# Editing a minibinder against cerato-platanin

The starting design is a helical minibinder of 69 residues. Its target is a cerato-platanin from the fungal family Polyporaceae, and the sequence used may be a single domain of that protein.

Target sequence: MPIHTVSRVLLAAGFTATALSAASQAGFAGGGHGPVVISRNISVSYDPVYDNGATPLSKVACSGGSNGLMAKGYTDFASIPTFPYIGSADIVEGYNSTRCGECWELKYEAPTVKDVIYLIVVDAAEKGWTISTPAMNDLTYGEGEELGRVNAVARLMPQSYCGM

Starting binder: MTVAELYAKINAREEAAIAKAVREAGPVSKKPEKEVRRKARRAFILSEEYKEYKRQFAEILREQYERNQ

A model of the two together, with the target as the first chain:
Amino acid sequence: MPIHTVSRVLLAAGFTATALSAASQAGFAGGGHGPVVISRNISVSYDPVYDNGATPLSKVACSGGSNGLMAKGYTDFASIPTFPYIGSADIVEGYNSTRCGECWELKYEAPTVKDVIYLIVVDAAEKGWTISTPAMNDLTYGEGEELGRVNAVARLMPQSYCGM
Amino acid sequence: MTVAELYAKINAREEAAIAKAVREAGPVSKKPEKEVRRKARRAFILSEEYKEYKRQFAEILREQYERNQ
Repeated sequence: MPIHTVSRVLLAAGFTATALSAASQAGFAGGGHGPVVISRNISVSYDPVYDNGATPLSKVACSGGSNGLMAKGYTDFASIPTFPYIGSADIVEGYNSTRCGECWELKYEAPTVKDVIYLIVVDAAEKGWTISTPAMNDLTYGEGEELGRVNAVARLMPQSYCGM
Repeated sequence: MTVAELYAKINAREEAAIAKAVREAGPVSKKPEKEVRRKARRAFILSEEYKEYKRQFAEILREQYERNQ
């Protein structure tokens, strides 16, 4: 029984040093190999705390450590290339997370209009994602402020989409 | 031009569109000002002008990535 054919399946995704190569060599949703675009259904809300470009990165989880944004030379929210398109994500488990600085596409599923935004995750969250007010307005054509929270599809993107 | 600079321009244009809509509604409008502002913001976000700004965002980000390689 040729049970080890699958053993040549490439390595699973490790985010940091191998995030891109792991996506190209590691397993995917359902196991396997090759690059995989990770897609998730998420809940998105907004918080004006992410609107202020002068906020130092030391105030968020993706601050220090080898995986943090300060190690990459960023200092405050305005220094992030996609600002004000930044936020917290529940895939970031805390300080020094390997998910810090990931570029994500968010897509709001509206019946008559669709919009996507690209953002950099800078902070941890326990449940759901929280983004800046301008990002929420762009994502939802201004409806999100009144709704408070919407459902969206988040898709991991190459960092080039976010200028990083 | 940076994304922050483009965003500042877009925000100024959005605020101008909202202010214009509020002025045109006038003080005796039957609609609450909040609703006038929300509709104006939505119309601006759906406009061809705004779509062009989003394309410019993408261009600026791509160029920044290439410069930082």

The binder's second helix lays I45 and L46 against the target's Y141, with R38 and R42 reaching the acidic E146 and E143. Its third helix brings Y50 and K54 to the target's D138, then runs past a loop around P81 and ends beside the target's C-terminus. From the first helix, Y7 rests on the target's P84.

All structures and binding effects here are computed, and none has been measured in a laboratory. Each mutant is compared with the baseline, the best design up to that point.

## 1. K54R

Computed binding goes down sharply. The binder's K54, in helix 3, forms salt bridges with the target's D115 and D138 and a hydrogen bond to the backbone of V116. Arginine keeps the links to D115 and V116 but loses D138, and the binder settles differently. Its broader head probably fits this site less well, despite the same charge.

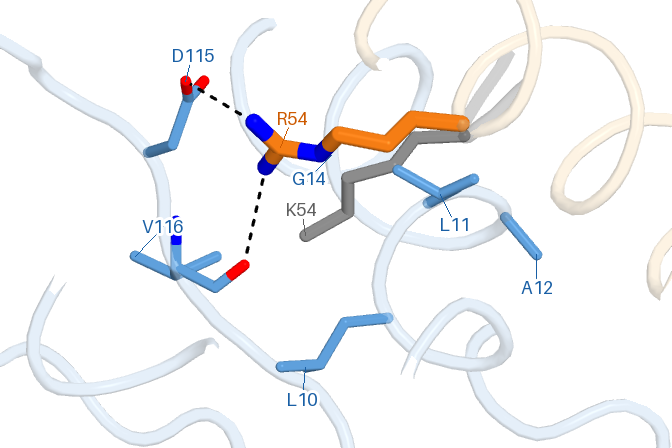
K54R near the target's D115 and V116, with the old binder laid onto the new pose, the old side chain gray, the new one orange and target residues blue. Dashes in these pictures mark polar contacts in a single prediction; a bond that most other predictions lack is treated as absent in the text.

## 2. Y7W

Computed binding holds level. Tyrosine in helix 1 lies against the target's P84, and the larger tryptophan also reaches Y85 and P134. The wider contact brings no clear benefit, so Y7 stays.

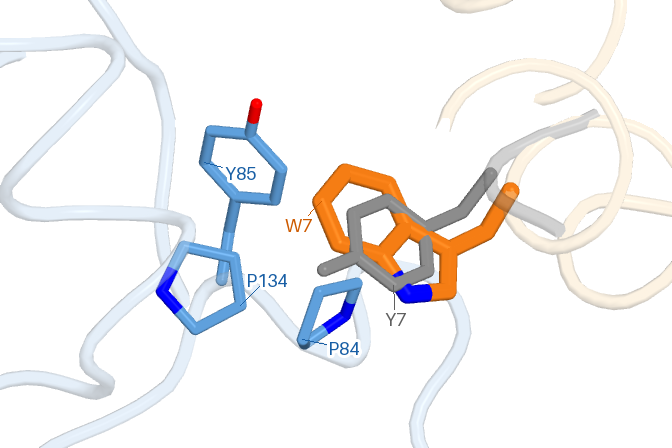
Y7W beside the target's P84, Y85 and P134.

## 3. Y65L

This edit sends computed binding far down. Near the end of helix 3, Y65 covers the target's S160, G163 and M164. With leucine, the complex cannot be modelled reliably. A flat ring may cover this stretch in a way that a smaller, branched side chain cannot.

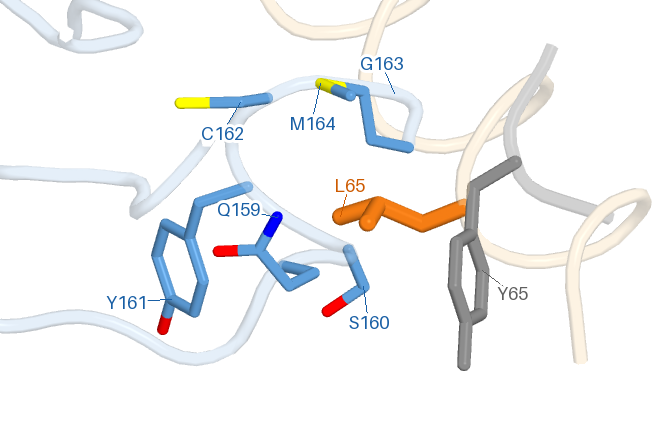
Y65L laid onto the earlier design's pose, near the target's S160, G163 and M164.

## 4. K54F

Computed binding drops steeply, and no dependable placement of the binder emerges. Phenylalanine cannot replace lysine's bonds to the target's D115, D138 and V116. Together with the arginine result, this suggests that the site needs both the charge and the slim shape of lysine.

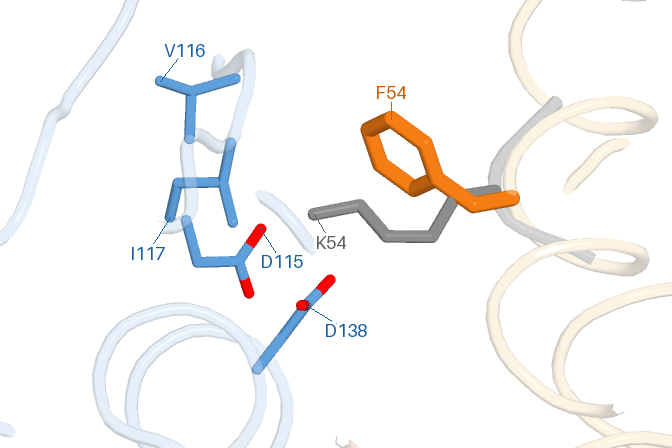
K54F laid onto the earlier design's pose, among the target's D115, V116 and D138.

## 5. R42M

Computed binding goes down. R42, in helix 2, leans on the target's Y141 and pairs with E143. Methionine keeps the ring contact but cannot form a salt bridge, and the binder's R38 also loses its bridge to E146. Losing these charge pairs is the likely cost.

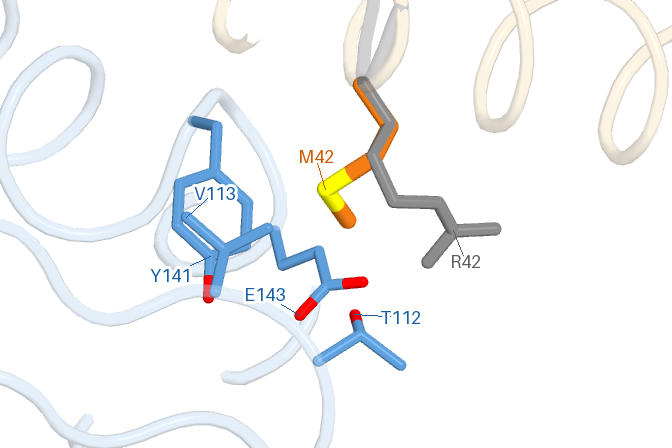
R42M near the target's Y141 and E143, with the old binder laid onto the new pose.

## 6. I45V

Computed binding declines. Isoleucine in helix 2 touches the target's N137 and Y141, while the shorter valine reaches only Y141. The binder moves: its R41 leaves N137, R42 comes off Y141, and K34 replaces R38 as the partner of E146. Isoleucine's extra carbon seems to help seat the whole helix.

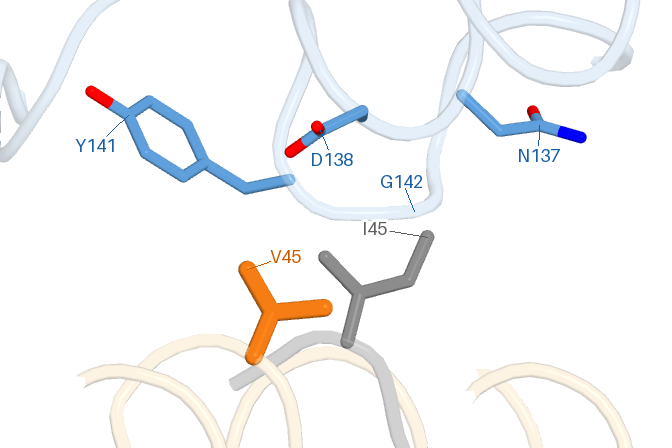
I45V beside the target's N137 and Y141.

## 7. Y65W

Computed binding goes up. Tryptophan meets the same target residues as tyrosine, S160, G163 and M164, and the binder's Y53 gains a hydrogen bond to the target's Y85. Given the leucine result, a broad aromatic face probably suits this spot, though the new bond may also contribute. Y65W joins the baseline.

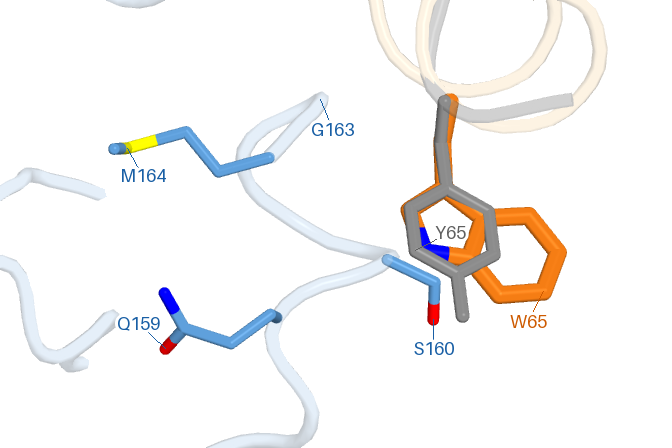
Y65W against the target's S160, G163 and M164.

## 8. R42F

The mutant's computed binding is lower. In the current baseline, R42 touches the target's Y141 and E143 and donates a hydrogen bond to the Y141 backbone. Phenylalanine keeps only the nonpolar contact with Y141. The binder's R38 also leaves E146, and R41 leaves N137 and E145. A ring apparently cannot stand in for arginine's polar tip.

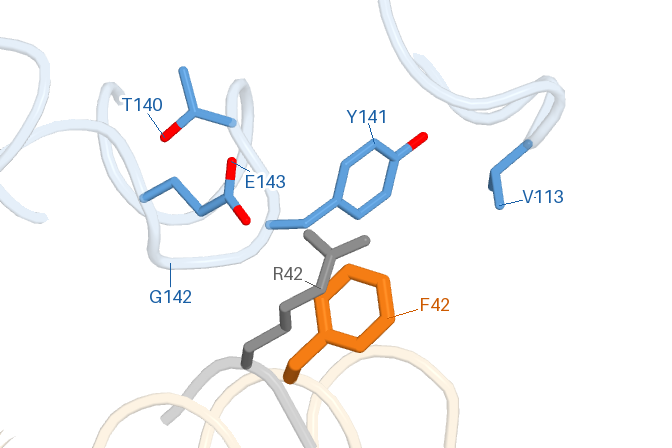
R42F beside the target's Y141 and E143.

## 9. L61E

Computed binding falls a long way. L61, in helix 3, nestles among the target's P81, T82, C162 and G163. Glutamate leaves the binding arrangement uncertain, plausibly because it puts a charge into a largely nonpolar spot with no opposite charge to meet it.

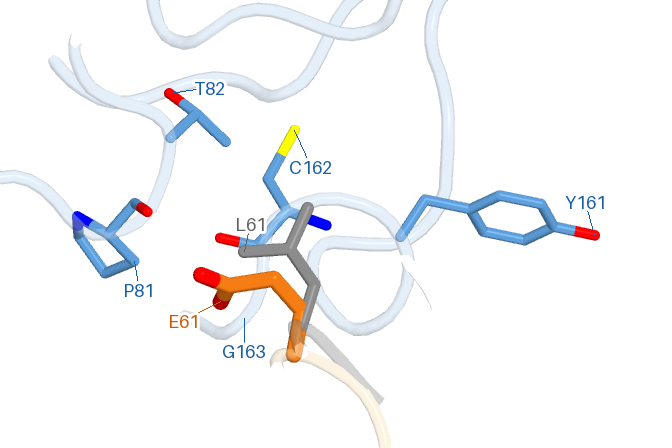
L61E laid onto the earlier design's pose, among the target's P81, T82, C162 and G163.

## 10. L46I

Computed binding goes down heavily. Leucine in helix 2 rests against the target's Y141, whereas isoleucine makes no lasting contact. In helix 3, Y53 loses its hydrogen bond to the target's Y85, and K54 no longer lies against D138. The two residues are isomers, so shape is the likely cause: isoleucine branches closer to the backbone.

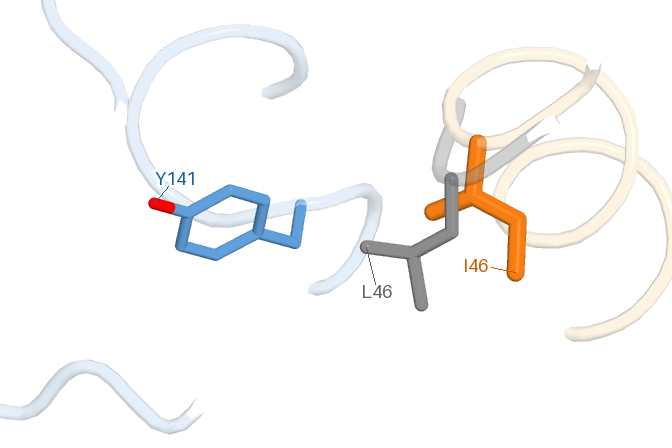
L46I near the target's Y141.

## 11. Y7F

Computed binding rises. In this baseline, Y7 sits against the target's P84 and P134, and phenylalanine does the same without the hydroxyl. Aromatic rings generally stack well on prolines, but the unchanged contacts do not explain the gain. Y7F is carried forward alongside Y65W.

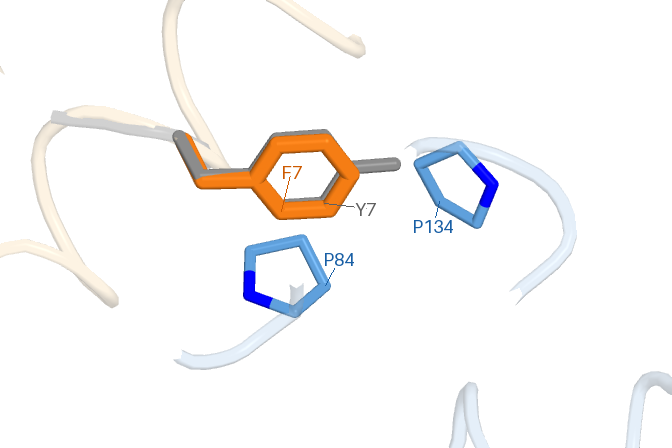
Y7F against the target's P84 and P134.

## 12. F57Q

Here computed binding goes up. F57, in helix 3, contacts the target's T82 and Y85, while glutamine only grazes Y85. Less contact does not itself account for a gain, although a flexible polar side chain may let its neighbours settle better. F57Q enters the baseline.

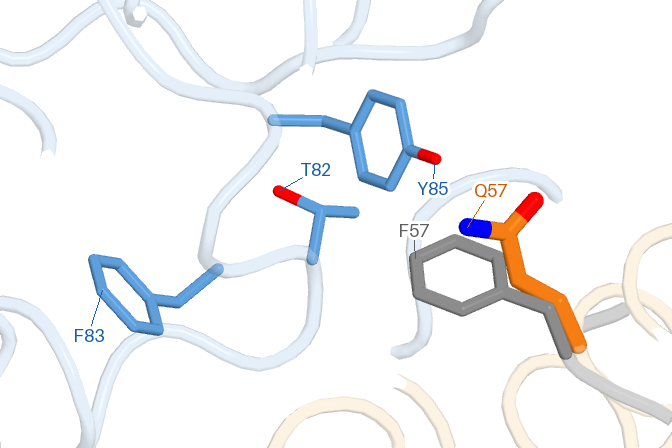
F57Q near the target's T82 and Y85.

## 13. Q64I

Computed binding is essentially unchanged. Glutamine in helix 3 touches the target's P81, and isoleucine touches G163 instead, while the binder's R38 picks up a contact with E146. A nonpolar side chain offers no evident advantage here, and Q64 remains.

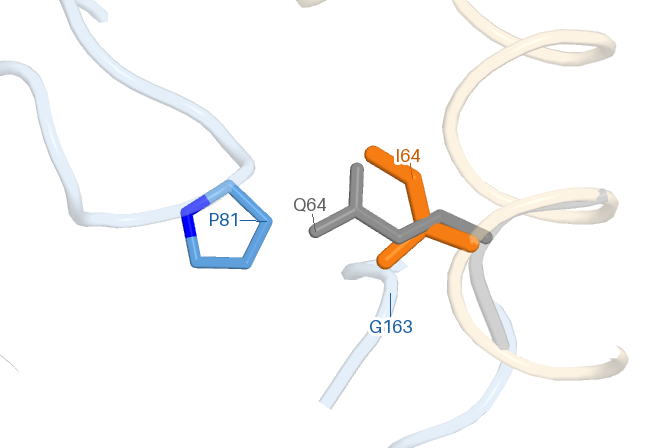
Q64I near the target's P81 and G163.

## 14. R38M

The edit leaves computed binding about where it was. R38, in helix 2, now forms a salt bridge with the target's E143, and methionine trades this for a contact with E146. Charge seems less important here than at position 42, but without a gain the baseline keeps R38.

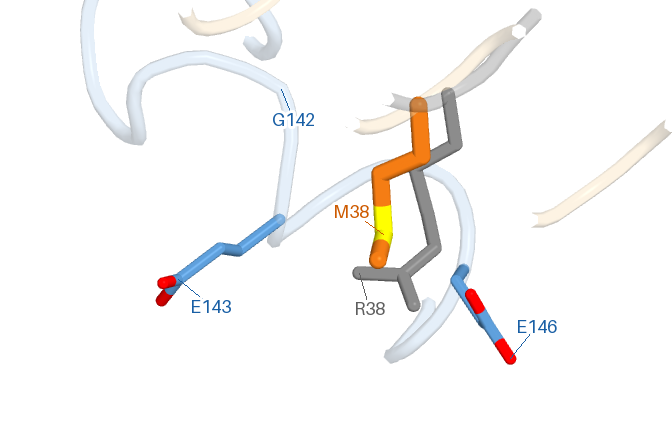
R38M near the target's E143 and E146.

## 15. F7W

Computed binding stays level. Tryptophan lies on the target's P84 and P134 just as phenylalanine does, and the binder's R38 adds a contact with E146. Again the larger ring is tolerated without a clear benefit, so F7 stays.

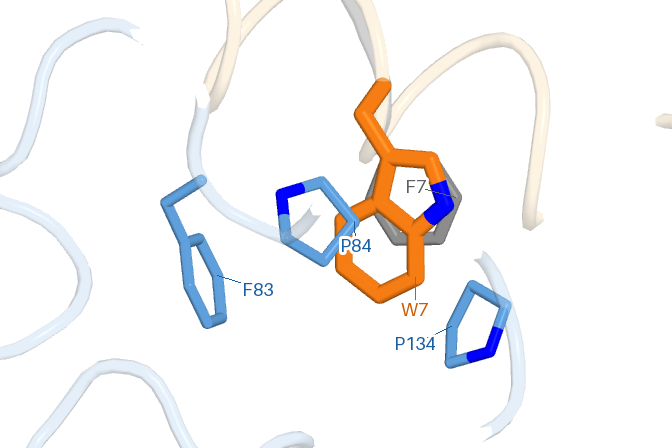
F7W against the target's P84 and P134.

## 16. Q64N

There is no clear change in computed binding. The shorter asparagine gives up the target's P81 for G163, as isoleucine did. Position 64 appears to accept quite different side chains, and glutamine is retained.

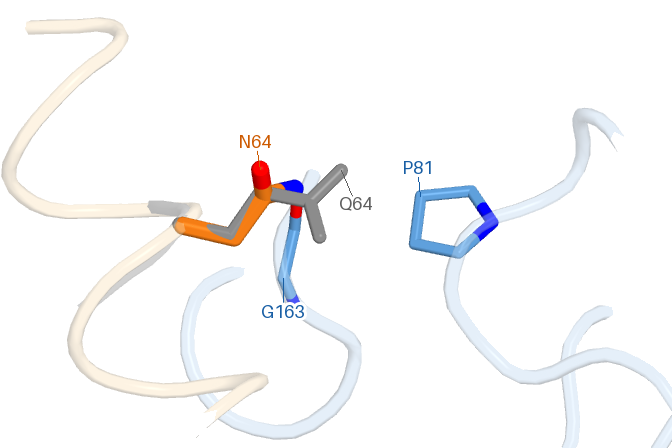
Q64N near the target's P81 and G163.

## 17. Y50D

Computed binding plunges. Y50, in helix 3, lies against the target's D138 and forms a hydrogen bond with it. With aspartate, the model finds no trustworthy fit. The edit removes both ring and hydroxyl and brings a negative charge toward another, any of which could contribute.

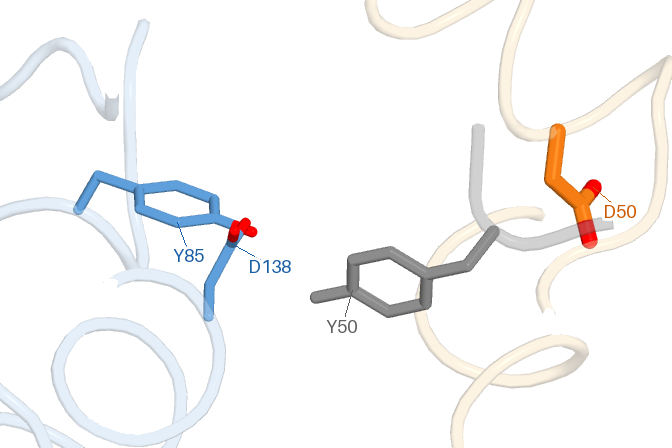
Y50D laid onto the earlier design's pose, near the target's Y85 and D138.

## 18. R42L

Computed binding goes down. Leucine keeps the contact with the target's Y141 but loses arginine's salt bridge to E143, and the binder's R38 loses its own bridge to E143. As with methionine and phenylalanine, covering Y141 does not seem to be enough.

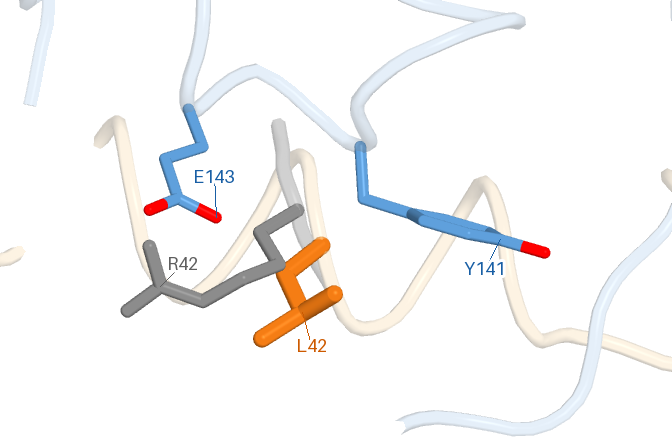
R42L beside the target's Y141 and E143.

## 19. R62V

Computed binding hardly moves. R62, in helix 3, only brushes the target's S160, and valine makes no consistent contact. This position probably contributes little to the interface, and the edit is not kept.

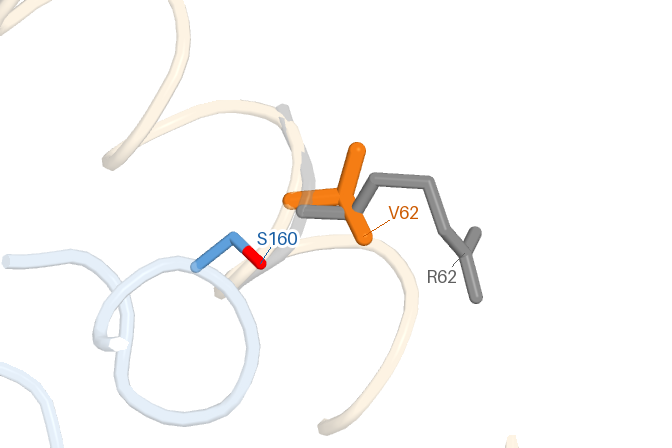
R62V near the target's S160.

## What this target wants from a binder

The best design combines Y7F, F57Q and Y65W. Its computed binding is far above that of the start, and its interface is predicted with confidence.

Final binder: MTVAELFAKINAREEAAIAKAVREAGPVSKKPEKEVRRKARRAFILSEEYKEYKRQQAEILREQWERNQ

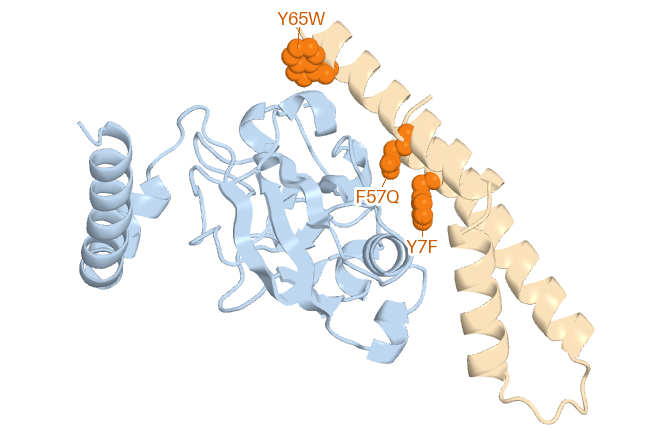
The final complex, with the target pale blue, the binder pale orange and the side chains that differ from the start as orange spheres.

Around the target's D138, the predictions favor precise polar partners: tyrosine at binder position 50 and lysine at 54, which also bonds to the V116 backbone. Around the target's Y141, they favor isoleucine at 45, leucine at 46 and arginine at 42, which reaches on to E143.

Near the target's C-terminus, the preference is for leucine at 61 and a broad aromatic at 65, with tryptophan the best of those tried. The target's P84 and P134 accept an aromatic at 7, where phenylalanine improves on tyrosine and tryptophan adds nothing further. At 57, glutamine is favored over phenylalanine despite making less contact. Positions 38, 62 and 64 tolerate the replacements tried.

The predictions argue against acidic residues at 50 or 61, nonpolar ones at 42, and removing the ring at 65 or the charge at 54. They also warn against assuming that similar residues are interchangeable, since K54R, I45V and L46I all lower computed binding.